The target is the bacterial UPF0102 protein DCZ38_02115.

Target sequence: MLSSKQKIGKEIENLACAYLQQRGLRLIVANYPCKVGEVDLIMSDDQTLVFIEVRYRKNFNYGDGAATVDKNKQRRIIKAATYYLQECNLYDKVLCRFDIVAVSGVSKYELDWIKDAFWVKW

Starting nanobody, numbered sequentially along its chain: EVQLVESGGGLVQAGGSLRLSCVASGIISSPNSMAWYRQPPGNERDWVATIAAQFTVYADSVKGRFTVSRDNAKNTLYLQMNSLEPEDTATYYCWDFSNRIWGQGTLVTVSS

A model of the two together, with the target as the first chain:
């Protein structure tokens, strides 16, 4: 059974996924399980494989998105994405990018989709 | 619980074609990254093809001859194999990257 915090986190991820699907992205996997890190959503945008970090803030005090994902978190996401690409035999065979979906609010959520929020020197 | 069952293997002459199927049963929550692998007699399991959403990629040895596809309504992964060669003889397995499960395999024998 999920805790209340885990239920809210799952709700926000589902909202982000639906938001992106309405904008043409197709879901590949949610919450990719990886011992070196994790990726919230893996989706496709036409010919590009998109690794997505979903961020939630109850209050909108600062600019969200790339500015709030620290380098340690970015590194963990990149490691998990690399593992996924190697496991699936997609490494060096598909275009990739890293996006952030920042979700804010309490009763009415606002979503900010930051494409190419950070990148890897391949 | 998800289970994978391959079918469509058999004996075929060189130059012939076969279509393999991999039916996923159980609870399928979303489209997954899936792959075909093959294990030639006495050898290790080799990657053949991967499908993720609309992405398809192939091992060099089968590129242009094999096509991976799927029918999400039937929860079925396909491998169309054309211009078969004796070196394609193997047990073919499907793999689900999300659930990390293999099917039981289906034997393909290509005679000269």
């Amino acid at each position: 059974m999920l805790s209340s915090k885990q239920k809210i986190g799952k709700e926000i991820e589902n909202l982000a996924c639906a938001y992106l699907q309405q904008r043409g992205l197709r879901l590949i996997v949610a919450n990719y399980p990886c011992k070196v890190g994790e990726v919230d959503l893996i989706m496709s945008d036409d010919q590009t494989l998109v690794f997505i970090e979903v961020r939630y803030r109850k209050n909108f005090n600062y600019g969200d998105g790339a500015a709030t994902v620290d380098k340690n978190k970015q590194r963990r996401i990149i490691k998990a994405a690399t593992y996924y690409l190697q496991e699936c035999n997609l490494y060096d065979k598909v275009l990739c990018r890293f996006d952030i979906v920042a979700v804010s609010g309490v009763s009415k959520y606002e979503l900010d989709w930051i494409k190419d929020a950070f990148w890897v020197k391949w | 619980e998800v289970q994978l069952v391959e079918s469509g293997g058999g004996l075929v002459q060189a130059g012939g074609s076969l279509r393999l199927s991999c039916v996923a049963s159980g609870i399928i929550s979303s489209p997954n990254s899936m792959a075909w692998y093959r294990q030639p007699p006495g050898n290790e399991r080799d990657w053949v093809a991967t499908i993720a959403a609309q992405f398809t990629v192939y091992a060099d040895s089968v590129k242009g001859r094999f096509t991976v596809s799927r029918d999400n309504a039937k929860n079925t992964l396909y491998l169309q194999m054309n211009s078969l060669e004796p070196e394609d003889t193997a047990t073919y397995y499907c793999w689900d990257f999300s659930n990390r499960i293999w099917g039981q395999g289906t034997l393909v024998t290509v005679s000269s």

All structures here are computed, and each gain or loss in binding is a model's judgment of the interface rather than a measurement.

The first mutant, T50S, removes a methyl group from Thr50 in the nanobody's CDR2. The starting design has no dependable placement on the target, so the threonine has no assignable partners. The change is predicted to diminish binding. The mutant's placement is just as uncertain, leaving no structural explanation, and Thr50 stays.

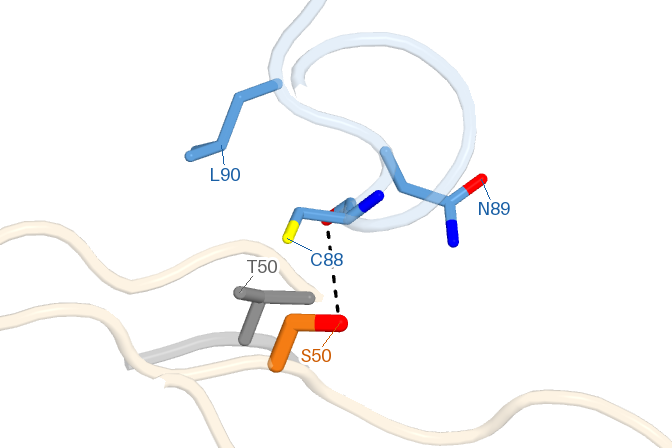
T50S near target Cys88, Asn89 and Leu90, with the old side chain gray, the new one orange and target residues blue. These views use one predicted model apiece and draw its polar contacts as dashes; only those that persist from model to model count as bonds in the text.

Q54W replaces a polar CDR2 glutamine, also without known partners, with a large aromatic residue. Predicted binding diminishes. The nanobody still finds no reliable site, so contacts cannot say why.

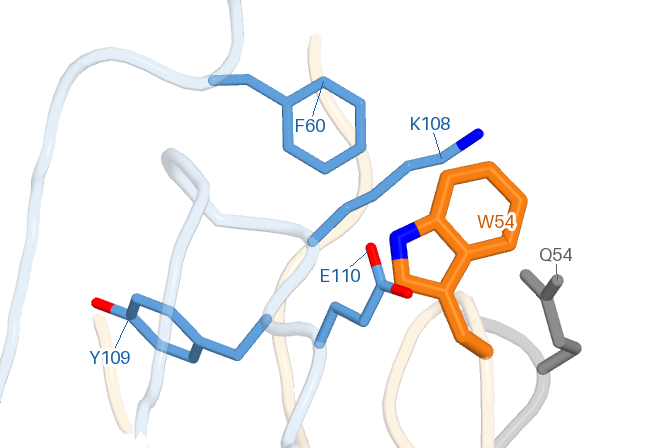
Q54W near target Phe60, Lys108, Tyr109 and Glu110, with the old binder laid onto the new pose.

F55Y adds a hydroxyl to the neighboring Phe55, whose contacts are likewise undefined. This too is predicted to diminish binding. The complex remains too uncertain to interpret, and the starting sequence is kept.

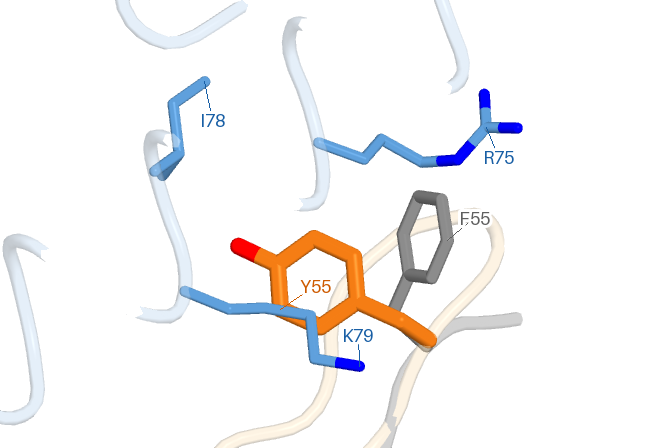
F55Y near target Arg75, Ile78 and Lys79, with the old binder laid onto the new pose.

In CDR3, F97S exchanges Phe97, which has no established contacts, for a small serine. The model predicts a large boost in binding. The nanobody now settles into a defined position, with Ser97 just grazing the target's helical Cys88. Since serine contributes so little contact, the likely benefit is the removal of a ring that obstructed the approach. This mutant becomes the best design so far.

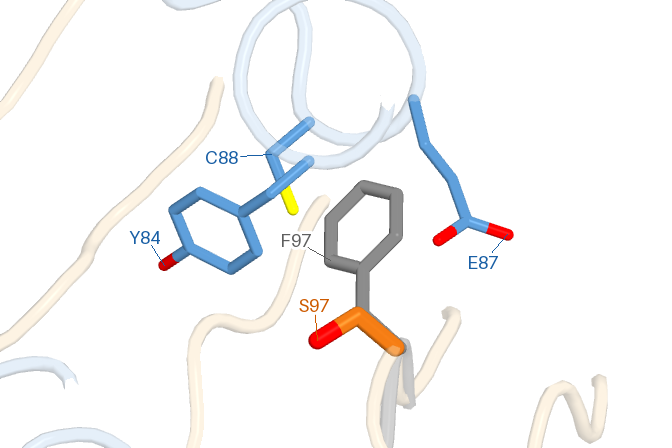
F97S beside target Tyr84, Glu87 and Cys88.

S97Y puts a phenolic ring in place of that serine and its light contact with target Cys88. Binding is predicted to diminish. Tyrosine rests against the target's Glu87 and Cys88 and hydrogen-bonds to Asn89. However, nanobody Trp95 loses its contact with Glu87, and nanobody Arg100 loses its hydrogen bonds to target Tyr32 and the Pro33 backbone. The ring apparently makes its contacts at its neighbors' expense, so serine stays.

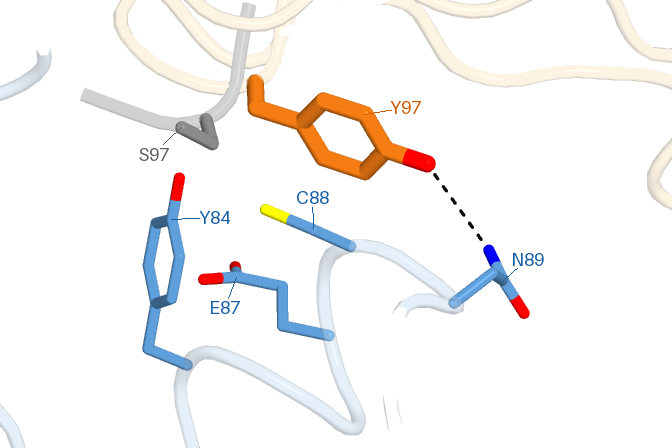
S97Y beside target Tyr84, Glu87, Cys88 and Asn89.

N32W alters CDR1, where the backbone of Asn32 hydrogen-bonds to the backbone of Ile28 in a target strand. The prediction is for diminished binding. Tryptophan only brushes Ile28, the backbone bond disappears, and nanobody Trp95 leaves target Glu87. A side chain can probably disturb a backbone bond by changing how its loop sits.

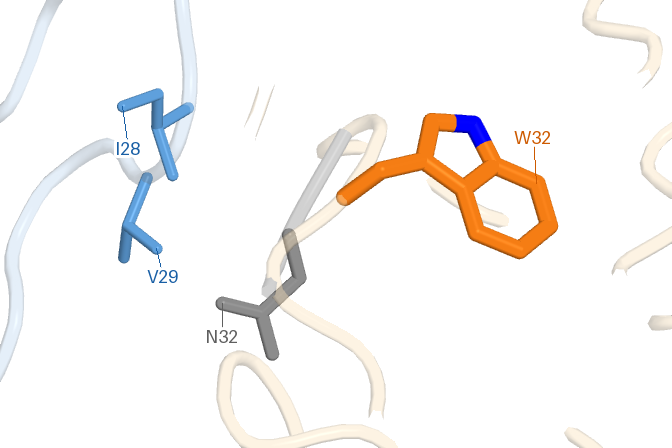
N32W beside target Ile28 and Val29.

With Asn32 and its bond to target Ile28 restored, N32I introduces a branched hydrocarbon. It is also predicted to diminish binding. Isoleucine lies against target Tyr32 and Tyr84, and the nanobody shifts. Its Gln54 reaches target Arg26 but loses a hydrogen bond to Ser44, its Ser33 loses one to Tyr84, and its Thr50 no longer nestles against Cys88. The new hydrophobic contact seems a poor exchange for the original alignment.

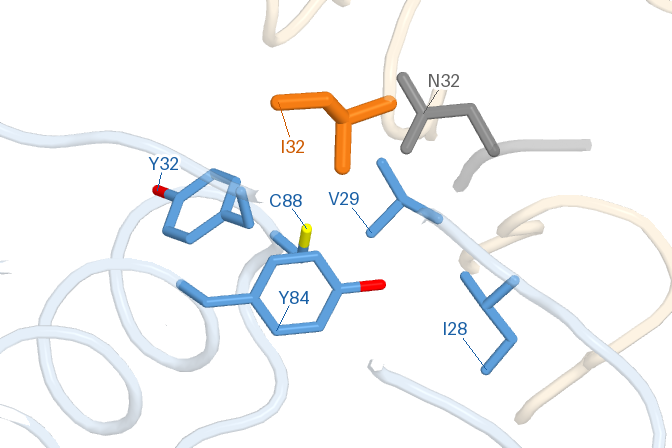
N32I among target Ile28, Val29, Tyr32, Tyr84 and Cys88.

N32F substitutes phenylalanine for the same backbone-bonded asparagine. Predicted binding diminishes sharply, and the model can no longer place the nanobody reliably. Hydrophobic bulk seems unwelcome here, though the contacts do not explain why phenylalanine fares worse than the larger tryptophan. Asn32 is retained.

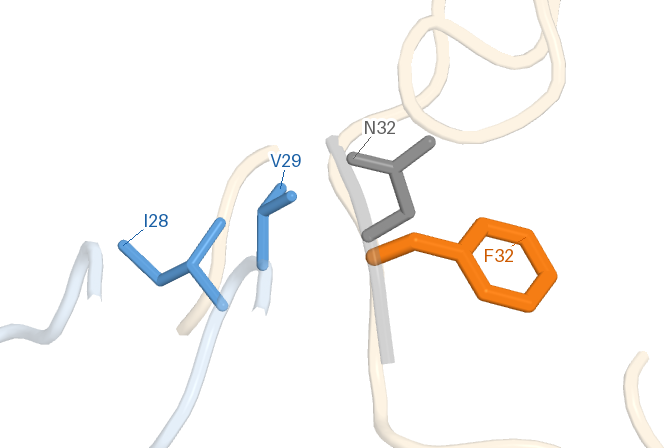
N32F beside target Ile28 and Val29.

F55I returns to CDR2, where Phe55 now lies across the target's Ser44, Gln47, Thr48, Leu49 and Val94. This change is predicted to boost binding. Isoleucine keeps the contacts with Ser44, Gln47 and Leu49, while nanobody Gln54 gains one with target Asp46. A more compact hydrophobic side chain may let the loop fit more snugly, despite covering less surface. F97S/F55I is now the best design so far.

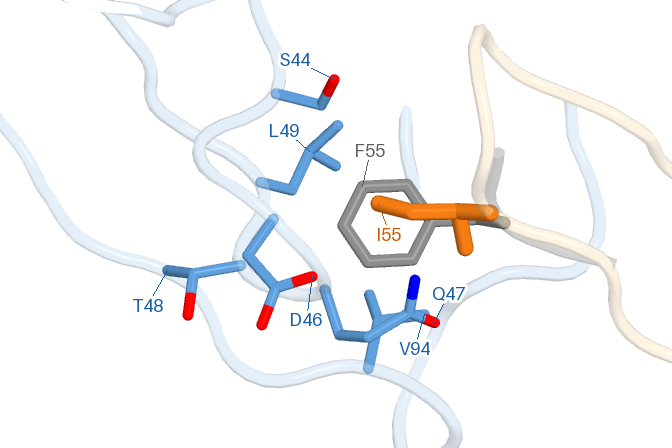
F55I among target Ser44, Asp46, Gln47, Thr48, Leu49 and Val94.

S97K places a long, positively charged side chain where Ser97 skims target Cys88. A steep fall in binding is predicted. Lysine contacts the target's Glu87 and Cys88 and forms a salt bridge with Glu87, and the nanobody's Gln54 and Ile55 add contacts with Gln47 and Val94, respectively. Yet its Ser33 loses the hydrogen bond to target Tyr84, and its Thr50 loses its close fit against Cys88. As with phenylalanine and tyrosine, size is the likely problem, and a complementary charge does not compensate.

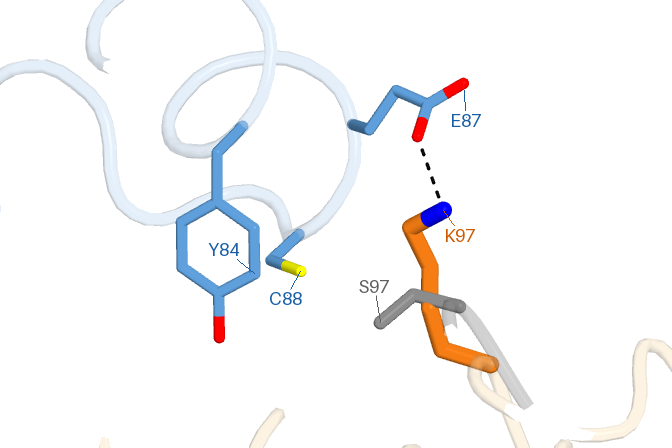
S97K beside target Tyr84, Glu87 and Cys88.

R100Y replaces a CDR3 arginine that lies against target Glu87, forms a salt bridge with it, and hydrogen-bonds to target Tyr32 and the Pro33 backbone. The change is predicted to diminish binding greatly. Tyrosine makes only glancing contact with these residues. It presumably cannot match arginine's combination of reach, charge and hydrogen-bond donors, so Arg100 stays.

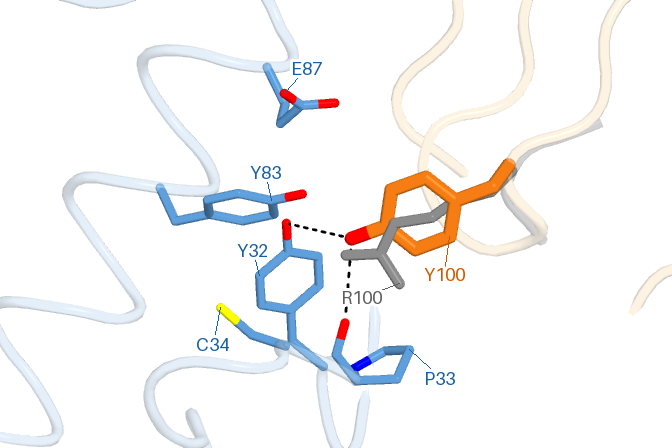
R100Y among target Tyr32, Pro33, Cys34, Tyr83 and Glu87.

I55R brings a positive charge to the spot where Ile55 meets target Ser44, Gln47 and Leu49. Predicted binding drops heavily, and no dependable arrangement of the complex remains. Although the target's Asp45 and Asp46 are nearby, the patch around Leu49 probably suits a hydrocarbon better than a long, charged group.

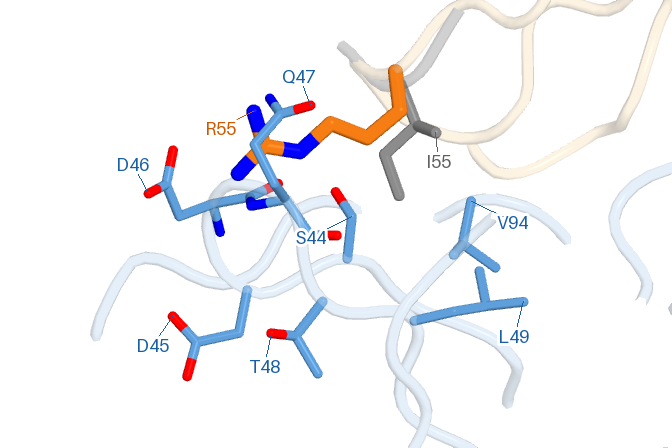
I55R near target Ser44 through Leu49 and Val94, with the mutant laid onto the earlier design's pose.

T50D puts an acid in place of Thr50, which hydrogen-bonds to the backbone of target Cys88 and sits against Cys88 and Leu90. The model predicts greatly diminished binding and cannot settle on a placement. Threonine offers both a hydroxyl donor and a methyl group. Charged aspartate offers neither and would be costly to bury, while the earlier serine mutant, though uncertainly placed, hints that the methyl matters in itself.

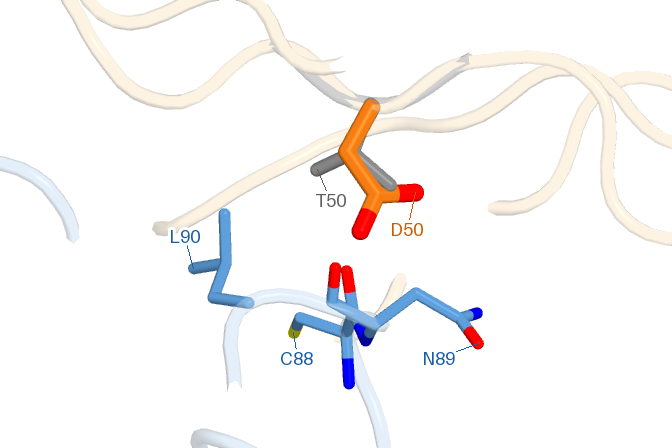
T50D near target Cys88, Asn89 and Leu90, with the mutant laid onto the earlier design's pose.

I55V trims one carbon from the isoleucine touching target Ser44, Gln47 and Leu49. It is predicted to diminish binding substantially. Of those partners, valine reaches only Gln47. Nanobody Gln54 gains a backbone hydrogen bond to Gln47 but loses its hold on Ser44 and Asp46, and nanobody Thr50 no longer presses on target Cys88. Valine appears too short to seat the loop.

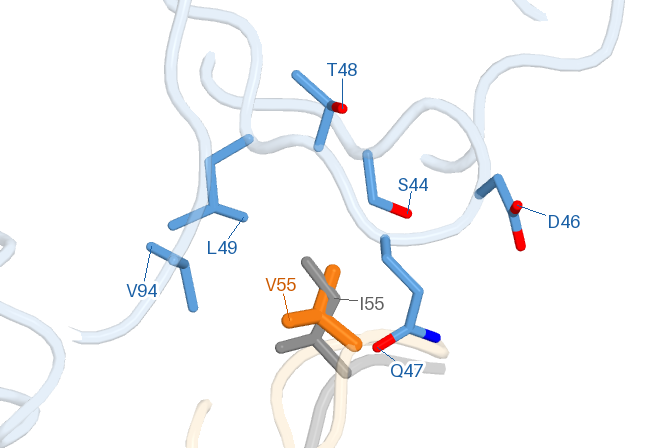
I55V among target Ser44, Asp46, Gln47, Thr48, Leu49 and Val94.

I55M offers the same target patch an unbranched, flexible side chain instead of isoleucine. Again, a large loss of binding is predicted. Methionine touches the target's Gln47, Leu49 and Val94 but misses Ser44, and nanobody Ala53 parts from target Ile28. Shape evidently matters alongside hydrophobicity: isoleucine and phenylalanine are both less flexible, and both reach Ser44 as well as Leu49. Ile55 is kept.

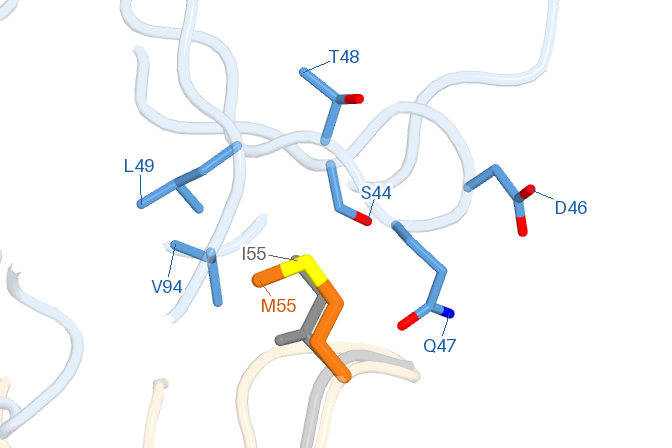
I55M among target Ser44, Asp46, Gln47, Thr48, Leu49 and Val94.

V57A shrinks a CDR2 valine that rests on Leu90 and Lys93 in a target loop. Binding is expected to diminish. Alanine still meets Lys93 but falls short of Leu90, and a new backbone hydrogen bond between nanobody Gln54 and target Gln47 does not make up the difference. The lost hydrophobic contact is the likely cost, and valine remains.

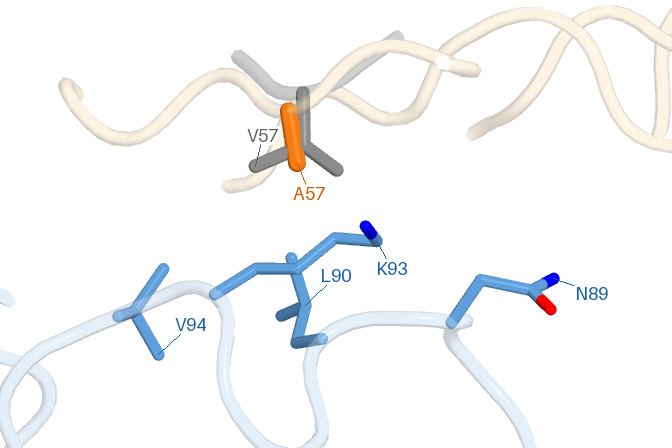
V57A beside target Asn89, Leu90, Lys93 and Val94.

S98L enlarges Ser98 in CDR3, which makes only faint contact with target Val29. The change is predicted to boost binding. Leucine settles against the target's Pro33, and nanobody Gln54 gains the backbone hydrogen bond to Gln47. That bond also appeared in mutants that fared worse, so the better explanation is probably leucine covering the nonpolar proline ring. F97S/F55I/S98L becomes the best design so far.

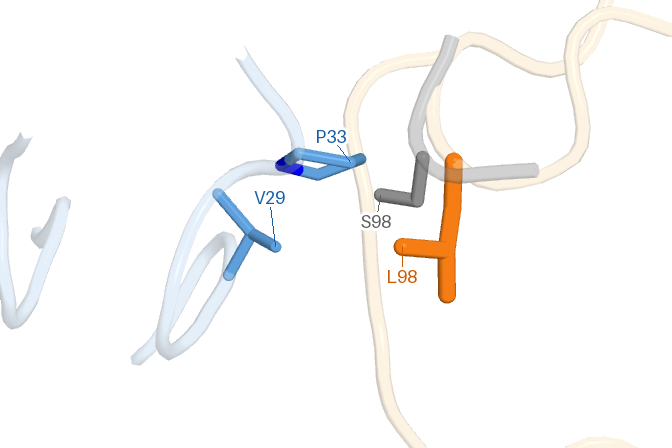
S98L beside target Val29 and Pro33.

N32P puts proline in place of the asparagine whose backbone pairs with target Ile28. The model predicts diminished binding. Proline only grazes Ile28, and the hydrogen bond is gone. Its ring restricts the backbone and removes the amide hydrogen, either of which could spoil a pairing that no replacement tried here has preserved.

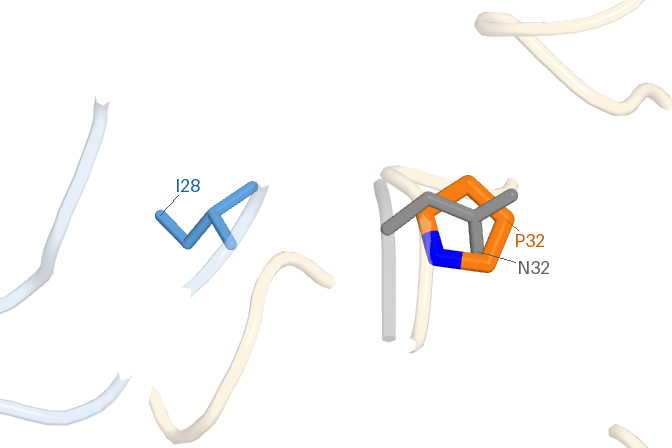
N32P beside target Ile28.

The best design overall is F97S/F55I/S98L, with a confidently modelled interface and predicted binding far above that of the start.

Final sequence: EVQLVESGGGLVQAGGSLRLSCVASGIISSPNSMAWYRQPPGNERDWVATIAAQITVYADSVKGRFTVSRDNAKNTLYLQMNSLEPEDTATYYCWDSLNRIWGQGTLVTVSS

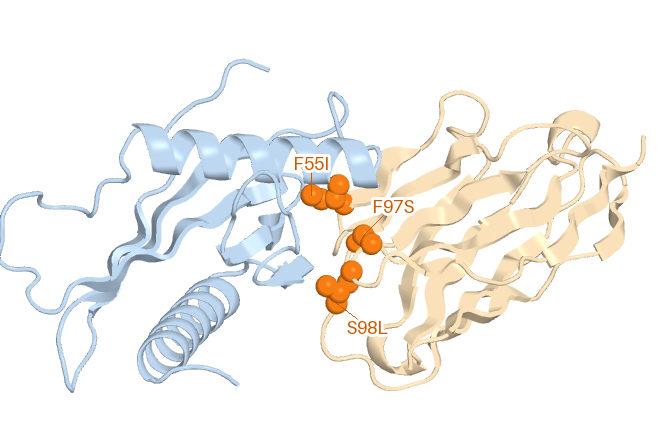
The whole final complex, with the target pale blue, the nanobody pale orange and the side chains that differ from the start as orange spheres.

Against the target's helix and following loop, from Tyr84 to Lys93, the predictions favor a close approach. This calls for a small residue such as serine at nanobody position 97, threonine at 50 to hydrogen-bond to the Cys88 backbone, and valine at 57 to reach Leu90. Arginine at 100 links target Glu87 to Tyr32 and Pro33, and leucine at 98 adds nonpolar cover on Pro33. The nanobody's Ser33 and Trp95 and its framework Tyr37 and Trp47 also contact this region, though they were not varied.

Along the target's strands, the predictions favor asparagine at nanobody position 32, preserving the backbone bond to Ile28, which the nanobody's Ala52 and Ala53 also touch. They favor isoleucine at 55 to fit against Ser44 and Leu49, with Gln54 supplying hydrogen bonds alongside it. They argue against bulk at 97, large hydrophobic residues or proline at 32, charge at 50 or 55, shorter side chains at 55 or 57, flexible methionine at 55, and giving up Arg100. Above all, they disfavor new contacts that displace those the neighboring residues already make.